The target is a nitroreductase family deazaflavin-dependent oxidoreductase from Pseudonocardia.

Target sequence: MPGPDLVALNASMIDRILREPPDPIVDGGYARRVLRTRGRRSGVTRSTPIGVVGLDGGHYLVCPDANRDWARNLAADPGCAVVSRDDEQPCTTVPVPDDEAAPVVATYLSAMRDMPFATKAFPVGPDAAPEEIRPHLGTIRVLRLVARETP

Starting minibinder: SKLEEKLFHMLQSLNEEQLEEITEILEKLEEAEKEGKLEEVEFPKDLEERQIEAAILLREFKAQNTKDPKEKKAAKEMIEVLKKELAKRRQ

The two are predicted to dock like this:
């Protein structure tokens, strides 16, 4: 169970994301969205603020540690929705090969370069080349968001 | 807000164990504040500086968003304790 401070922060951020015009997800960039997953034990919809990375026309989630709650929910049920003020896009997450994952992590770290405490948590720095990132992909999880048509 | 964005990015880089440790520290500080014993709180030696900074920012977030003057004052006192610990570790 997340602590009350994290719950309050998430609620505030979700409210703002759903109220404000969304930034576009551009290649080489990062934009904030709400991720809705199905809770793996409860079946109840879970909402969390999330960053979406854009690269080569793809949209990705990067999880620094596969044990995060939203990453575990997606491992159990890859169906999700990516939500902003103007859109609710049903998606399926799929794992990606290391050749695809490493450049995505590099993009994520580069986007965080002005936040050194965030980047210090990673075993490589914001200027790391994909080949320096590859050995760490057993811990860092990258998922591609694949749009689903609404039934 | 700039505070929420900074908090999001700092917290996103932490694993679940590190997040639990932050919650435990904040709970310990809350209990100590109620007993008037904030100056007696001991912090685990292996707690990372960025976890302490995240805790400070979480208390700043609470101070900005609470309408209860007692909660606001308590949060500010906890921030001072956390800043002293951070400064001590940076020596």
């Amino acid at each position: 169970m997340p602590g009350p401070d994290l719950v309050a922060l998430n609620a505030s951020m979700i409210d703002r994301i759903l109220r404000e015009p969304p930034d576009p997800i551009v290649d080489g960039g990062y934009a904030r969205r709400v991720l809705r997953t199905r809770g793996r034990r409860s079946g109840v919809t879970r909402s969390t603020p999330i960053g979406v990375v854009g690269l080569d026309g793809g949209h990705y989630l990067v999880c620094p540690d596969a044990n995060r709650d939203w990453a575990r929910n997606l491992a159990a049920d890859p169906g999700c929705a990516v939500v902003s003020r103007d859109d609710e896009q049903p998606c399926t997450t799929v794992p990606v090969p290391d050749d695809e994952a490493a450049p995505v992590v590099a993009t994520y770290l580069s986007a965080m370069r002005d936040m050194p405490f965030a980047t210090k948590a990673f075993p490589v720095g914001p200027d790391a080349a994909p080949e320096e990132i590859r050995p760490h992909l057993g811990t860092i999880r990258v998922l591609r968001l694949v749009a689903r048509e609404t039934p | 807000s700039k505070l929420e964005e900074k908090l999001f990015h700092m917290l996103q880089s932490l694993n679940e164990e590190q997040l639990e440790e932050i919650t435990e520290i904040l709970e310990k500080l809350e209990e100590a504040e109620k007993e008037g014993k904030l100056e007696e709180v001991e912090f685990p030696k292996d707690l990372e500086e960025r976890q302490i900074e995240a805790a400070i920012l979480l208390r700043e977030f609470k101070a900005q968003n609470t309408k209860d003057p007692k909660e606001k004052k308590a949060a500010k006192e906890m921030i001072e304790v956390l800043k002293k610990e951070l400064a001590k570790r940076r020596q």

All structures and binding outcomes here are computed predictions, not measurements.

Problem: In the starting binder, our first parent sequence, F8 in helix 1 packs against target M13, R32, P49 and I50, while S1 grazes target R16 and E53 grazes target F117. Is S1E+F8Y+E53R harmful or helpful?

Solution: Harmful, the prediction suggests. Y8 keeps its packing and hydrogen-bonds to the target P49 backbone. However, E1 lies near the like-charged target E20, and binder E16 loses its salt bridge to target R68. Either could contribute.

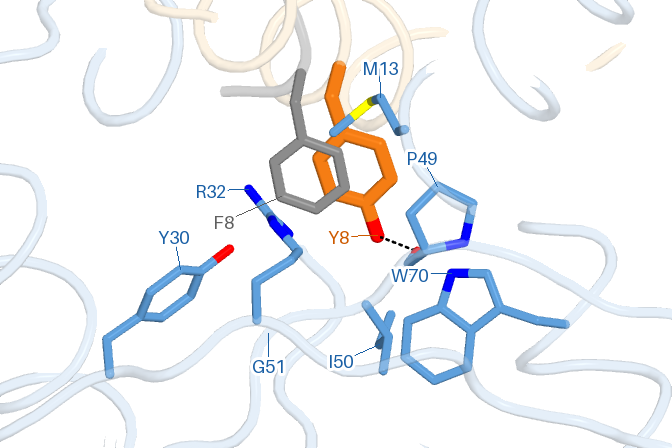
F8Y is shown by target M13, R32, P49 and I50, with the old side chain gray, the new one orange and target residues blue. These views use one predicted model apiece and draw its polar contacts as dashes; the text goes by what most predictions agree on, which may be fewer bonds.

Problem: Binder F8 fills that same patch, and L11 touches target L6. Can I order F8E+L11M without worrying about losing binding?

Solution: No, predicted binding drops sharply. M11 contacts target L9 and M13 instead. E8 forms a salt bridge with target R32 but leaves P49 and I50, so charge pairing probably cannot replace the ring's packing.

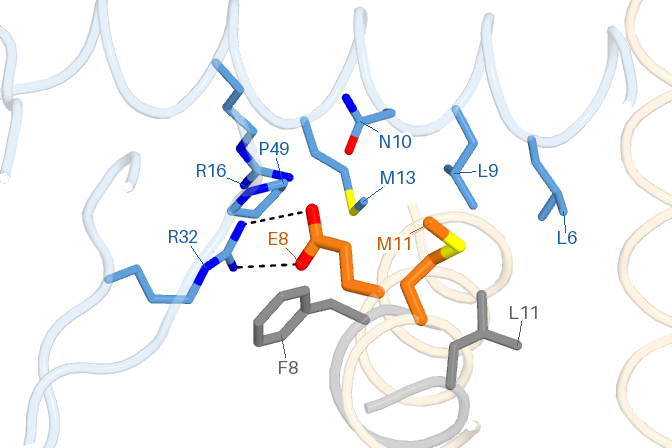
F8E+L11M is shown by target L9, M13, R32 and P49.

Problem: In binder helix 3, E53 skims target F117 and L58 rests against target D5. Would you expect E53Q+L58S to destabilise the complex?

Solution: Yes, it is likely much less stable, with no reliable pose emerging. Small, polar serine may remove nonpolar support, though the mutations cannot be judged separately.

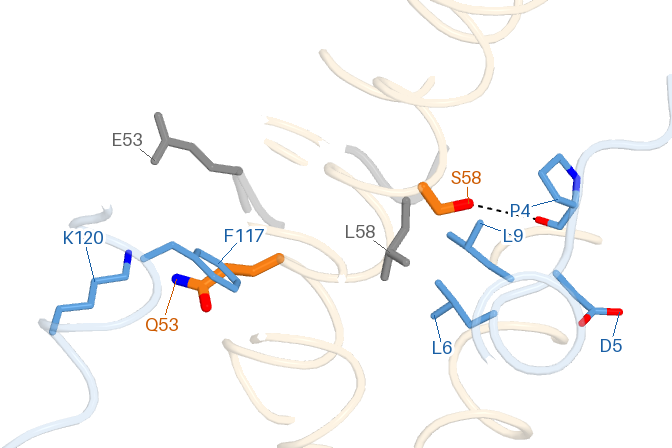
E53Q+L58S is shown by target D5, L6 and F117.

Problem: Binder E4 touches target L9 and M13, hydrogen-bonds to S12 and pairs with R16. Binder L7 touches target L9, and L58 touches target D5. Is E4R+L7M+L58V an upgrade over the parent sequence?

Solution: No, it is a large predicted downgrade. M7 and V58 both reach target L9, but R4 places positive charge beside target R16, plausibly turning attraction into repulsion.

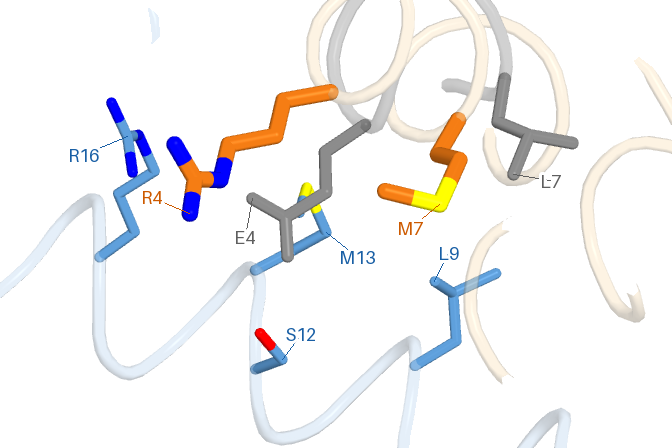
E4R and L7M are shown by target L9, S12, M13 and R16.

Problem: Binder F8 reaches from target M13 to I50, and E53 only brushes target F117. Is F8L+E53Y enhancing, neutral or detrimental for affinity?

Solution: Strongly detrimental, as computed. Y53 packs against target F117, but L8 misses target I50. Leucine is nonpolar, yet perhaps fills this patch less well than a flat ring.

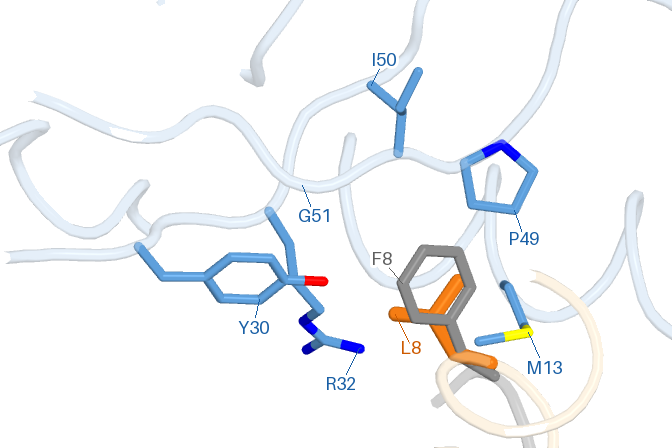
F8L is shown by target M13, R32, P49 and I50.

Problem: Binder E4 pairs with target R16, and L11 touches target L6. In helix 2, E16 pairs with target R68 and hydrogen-bonds to the D69 backbone. Does E4K+L11D+E16I harm or help?

Solution: It appears very harmful, and no dependable pose is found. The variant removes salt-bridging glutamates and puts charge at a nonpolar contact, any of which could be costly.

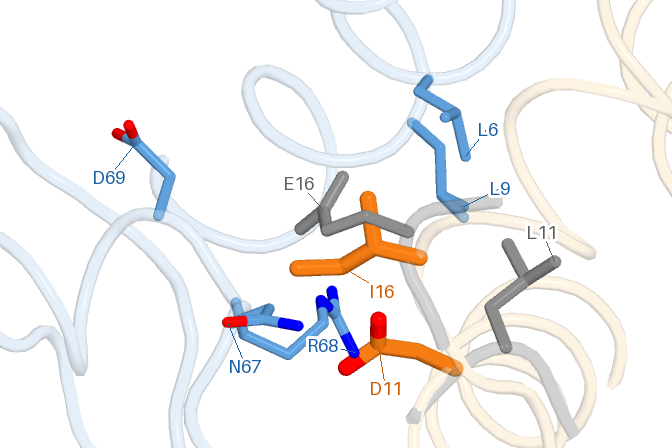
L11D and E16I are overlaid on the parent's pose by target L6, R68 and D69.

Problem: Binder L7, E53 and L58 lie by target L9, F117 and D5, respectively. Can I safely order L7D+E53A+L58E?

Solution: No, binding likely falls steeply, and the pose is uncertain. Acids replace leucines beside a nonpolar and an acidic target residue, and probably suit neither.

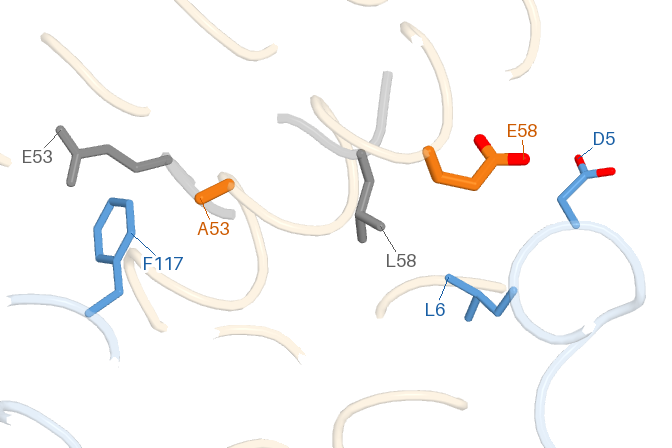
E53A and L58E are shown by target D5, L6 and F117.

Problem: Binder F61 in helix 3 covers target A8, L9 and S12, while R90 in helix 4 makes no lasting contact. Would F61W+R90I destabilise the complex?

Solution: No, stability likely stays about the same. W61 covers the same residues and I90 remains uninvolved, suggesting that the larger ring fits but adds little.

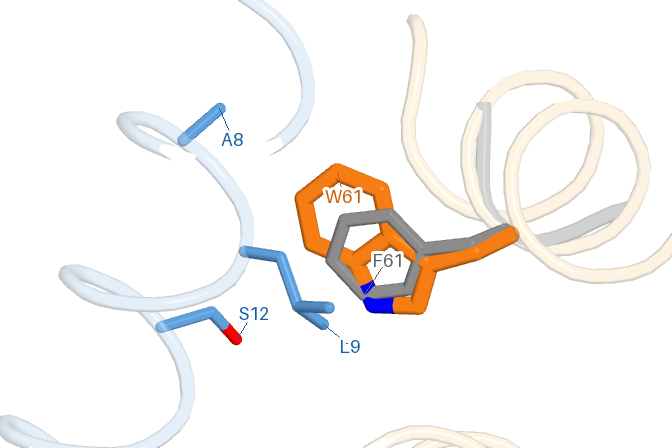
F61W is shown by target A8, L9 and S12.

Problem: Binder L7 touches target L9, and the backbone of Q12 hydrogen-bonds to target R68. Is L7F+Q12G an upgrade?

Solution: No, it is predicted to be far worse, with no trustworthy pose. Glycine may loosen the end of helix 1, though the effect of F7 is not isolated.

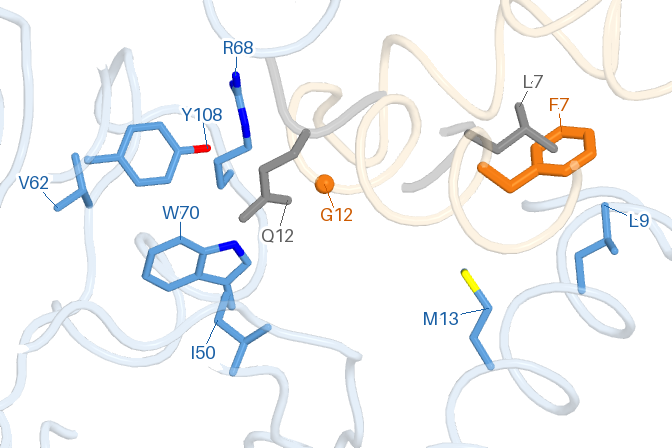
L7F+Q12G is shown by target L9, I50 and R68.

Problem: Binder E5 forms a salt bridge with target R32, which F8 also packs against. How would you classify the effect of E5Q+F8V on affinity?

Solution: Severely detrimental in the prediction, which settles on no clear pose. Glutamine lacks the charge, and valine is probably too short to replace the ring.

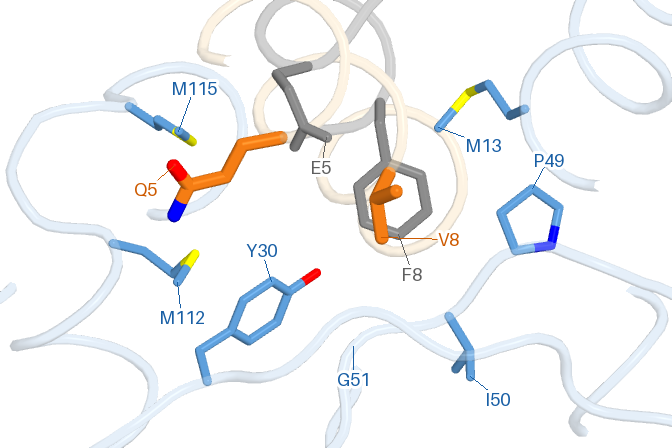
E5Q+F8V is shown by target M13, P49, I50 and M115.

Problem: Binder F8 lies on the patch around target P49, and F61 on target A8, L9 and S12. Is F8Y+F61K harmful or helpful?

Solution: Very harmful, apparently. Y8 trades packing on target I50 for a backbone hydrogen bond, K61 touches only target L9, and binder E16 releases target R68. Both polar replacements may suit these surfaces poorly.

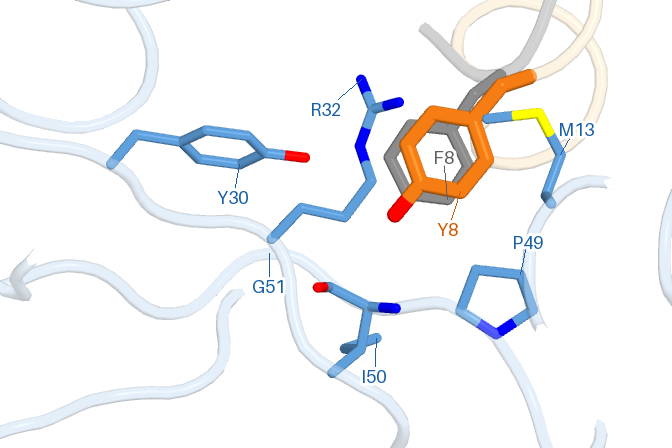
F8Y is shown by target M13, R32, P49 and I50.

Problem: Binder L14, in the loop after helix 1, hydrogen-bonds through its backbone to target R68. N65 in helix 3 has no stable target contact. Can I order L14F+N65M without losing binding?

Solution: Yes, binding should improve, and this variant becomes the parent sequence. F14 keeps the backbone bond and M65 stays off the target, so their own contacts do not explain the gain. Binder N15 and E16 newly engage target N67, hinting at a better-seated loop.

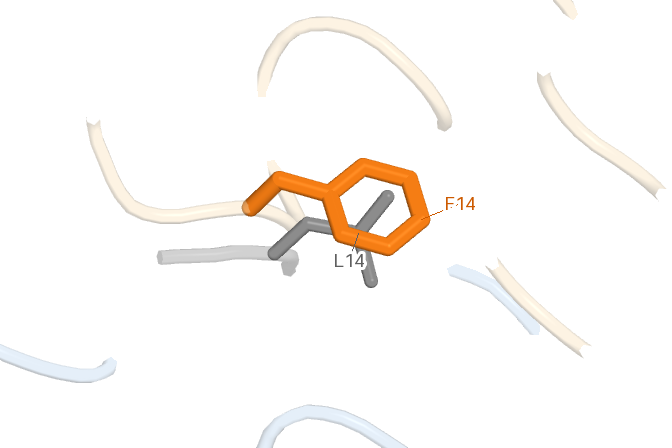
L14F is shown with no target residue close enough to draw.

Problem: Binder H9 in helix 1 packs against target Y30, M112 and M115, and F61 against target A8, L9 and S12. Would you expect H9D+F61M to destabilise the complex?

Solution: No, predicted stability is about level, and the parent sequence stays. The pose shifts, with D9 hydrogen-bonding to the target F117 and A118 backbone and M61 touching only target L9. The new bonds may offset those lost at target R68 and D65.

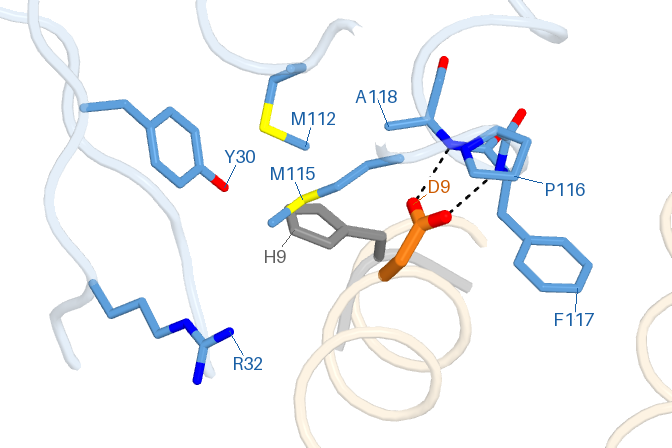
H9D is shown by target M115, F117 and A118.

Problem: Binder E4 forms a salt bridge with target R16, and R59 in helix 3 with target D5. Is E4D+R59W an upgrade?

Solution: No, it is a predicted downgrade. D4 keeps its pairing, but W59 packs against target M1, G3 and P4 as the pose shifts. Losing the salt bridge to target D5, along with hydrogen bonds to R68 and D65, may be the cost.

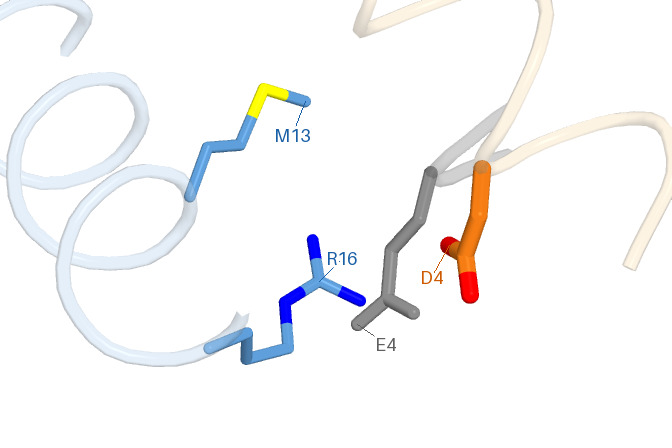
E4D is shown by target M13 and R16.

Problem: Binder E4 pairs with target R16, L7 touches target L9, and H9 meets target Y30, M112 and M115. Is E4W+L7Y+H9S enhancing, neutral or detrimental?

Solution: Enhancing, by prediction, making this the new parent sequence. W4 lies against target M13, R16 and I17, Y7 spans L9 and M13, and S9 hydrogen-bonds to the P116 backbone. Broader aromatic packing may outweigh the lost salt bridge, although the mutations share the credit.

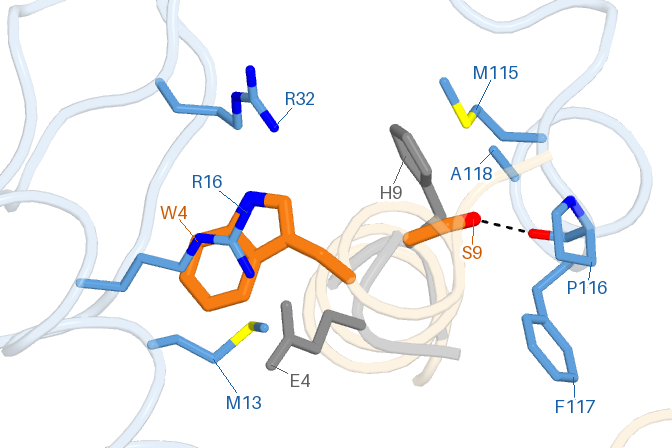
E4W and H9S are shown by target M13, R16, P116 and F117.

Problem: Binder E5 now rests against target M115, and L26 in helix 2 grazes target D5. Can I order E5D+L26I without worrying about binding?

Solution: Yes, binding should improve, and both mutations join the parent sequence. Binder D5 keeps the M115 contact and restores the salt bridge with target R32, while I26 remains peripheral. The shorter acid may position its charge better.

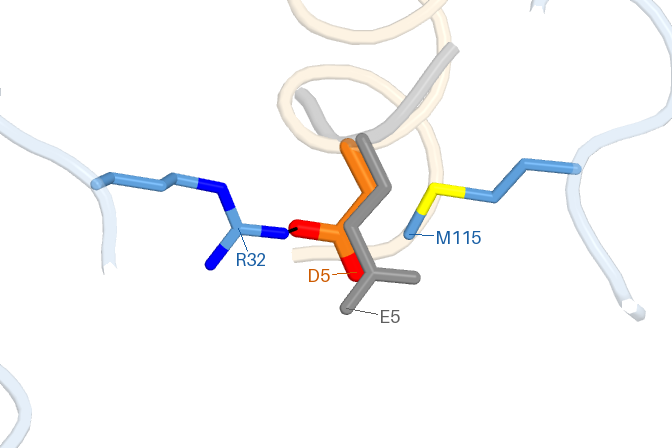
E5D is shown by target R32 and M115.

Problem: Binder M10 and F14 pack against target F117, the F14 backbone bonds to target R68, and R59 pairs with target D5. Would M10K+F14E+R59I destabilise the complex?

Solution: Yes, it is likely greatly destabilised, with no convincing pose. Charges replace nonpolar neighbours of target F117 and a salt-bridging arginine disappears, all plausible causes.

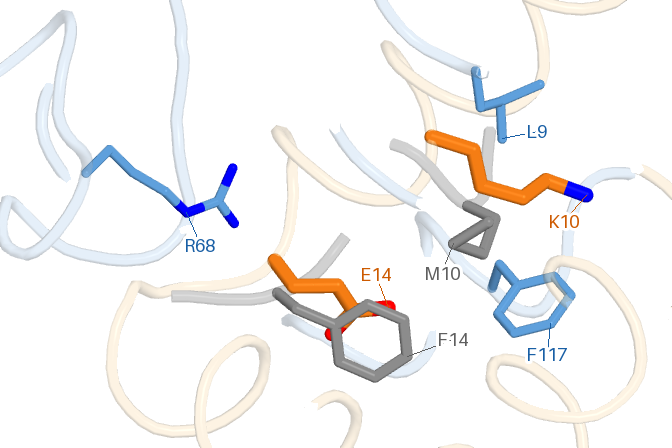
M10K and F14E are overlaid on the parent's pose by target L9, R68 and F117.

The best design carries E4W+E5D+L7Y+H9S+L14F+L26I+N65M. It is predicted to bind far better than the start, with a confidently modelled interface.

Final sequence: SKLWDKYFSMLQSFNEEQLEEITEIIEKLEEAEKEGKLEEVEFPKDLEERQIEAAILLREFKAQMTKDPKEKKAAKEMIEVLKKELAKRRQ

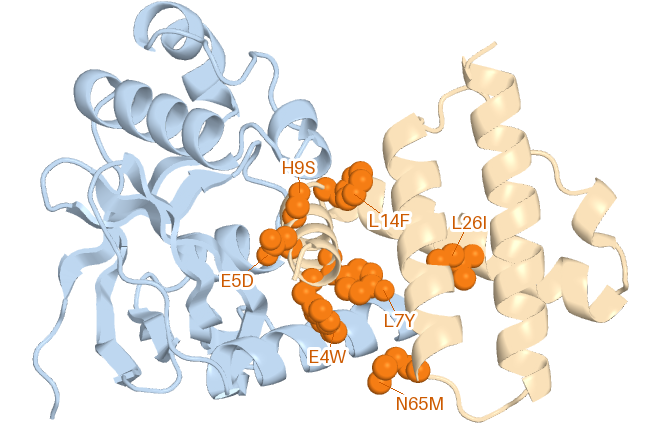
The final complex shows the target in pale blue, the binder in pale orange and changed side chains as orange spheres.

For this target, the predictions favor a largely nonpolar face on binder helix 1. Phenylalanine at position 8 fills the patch formed by target M13, Y30, R32, P49 and I50, and every variant replacing it fares worse, though each carries other mutations. Binder W4, Y7 and L11 cover the target helix around L9 and M13, supported by L58 and F61, where tryptophan also appears tolerated. Binder M10 and F14 supply nonpolar packing against target F117.

Around this core, the predictions favor an acid at binder position 5 for target R32, arginine at 59 for target D5, and a small polar side chain at 9 for the target backbone near A118. Binder Q12 through E16 add hydrogen bonds, notably around target N67 and R68. They disfavor variants with positive charge at binder position 4, glycine at 12, or charges in place of the nonpolar residues at 7, 8, 10, 11, 14, 58 and 61.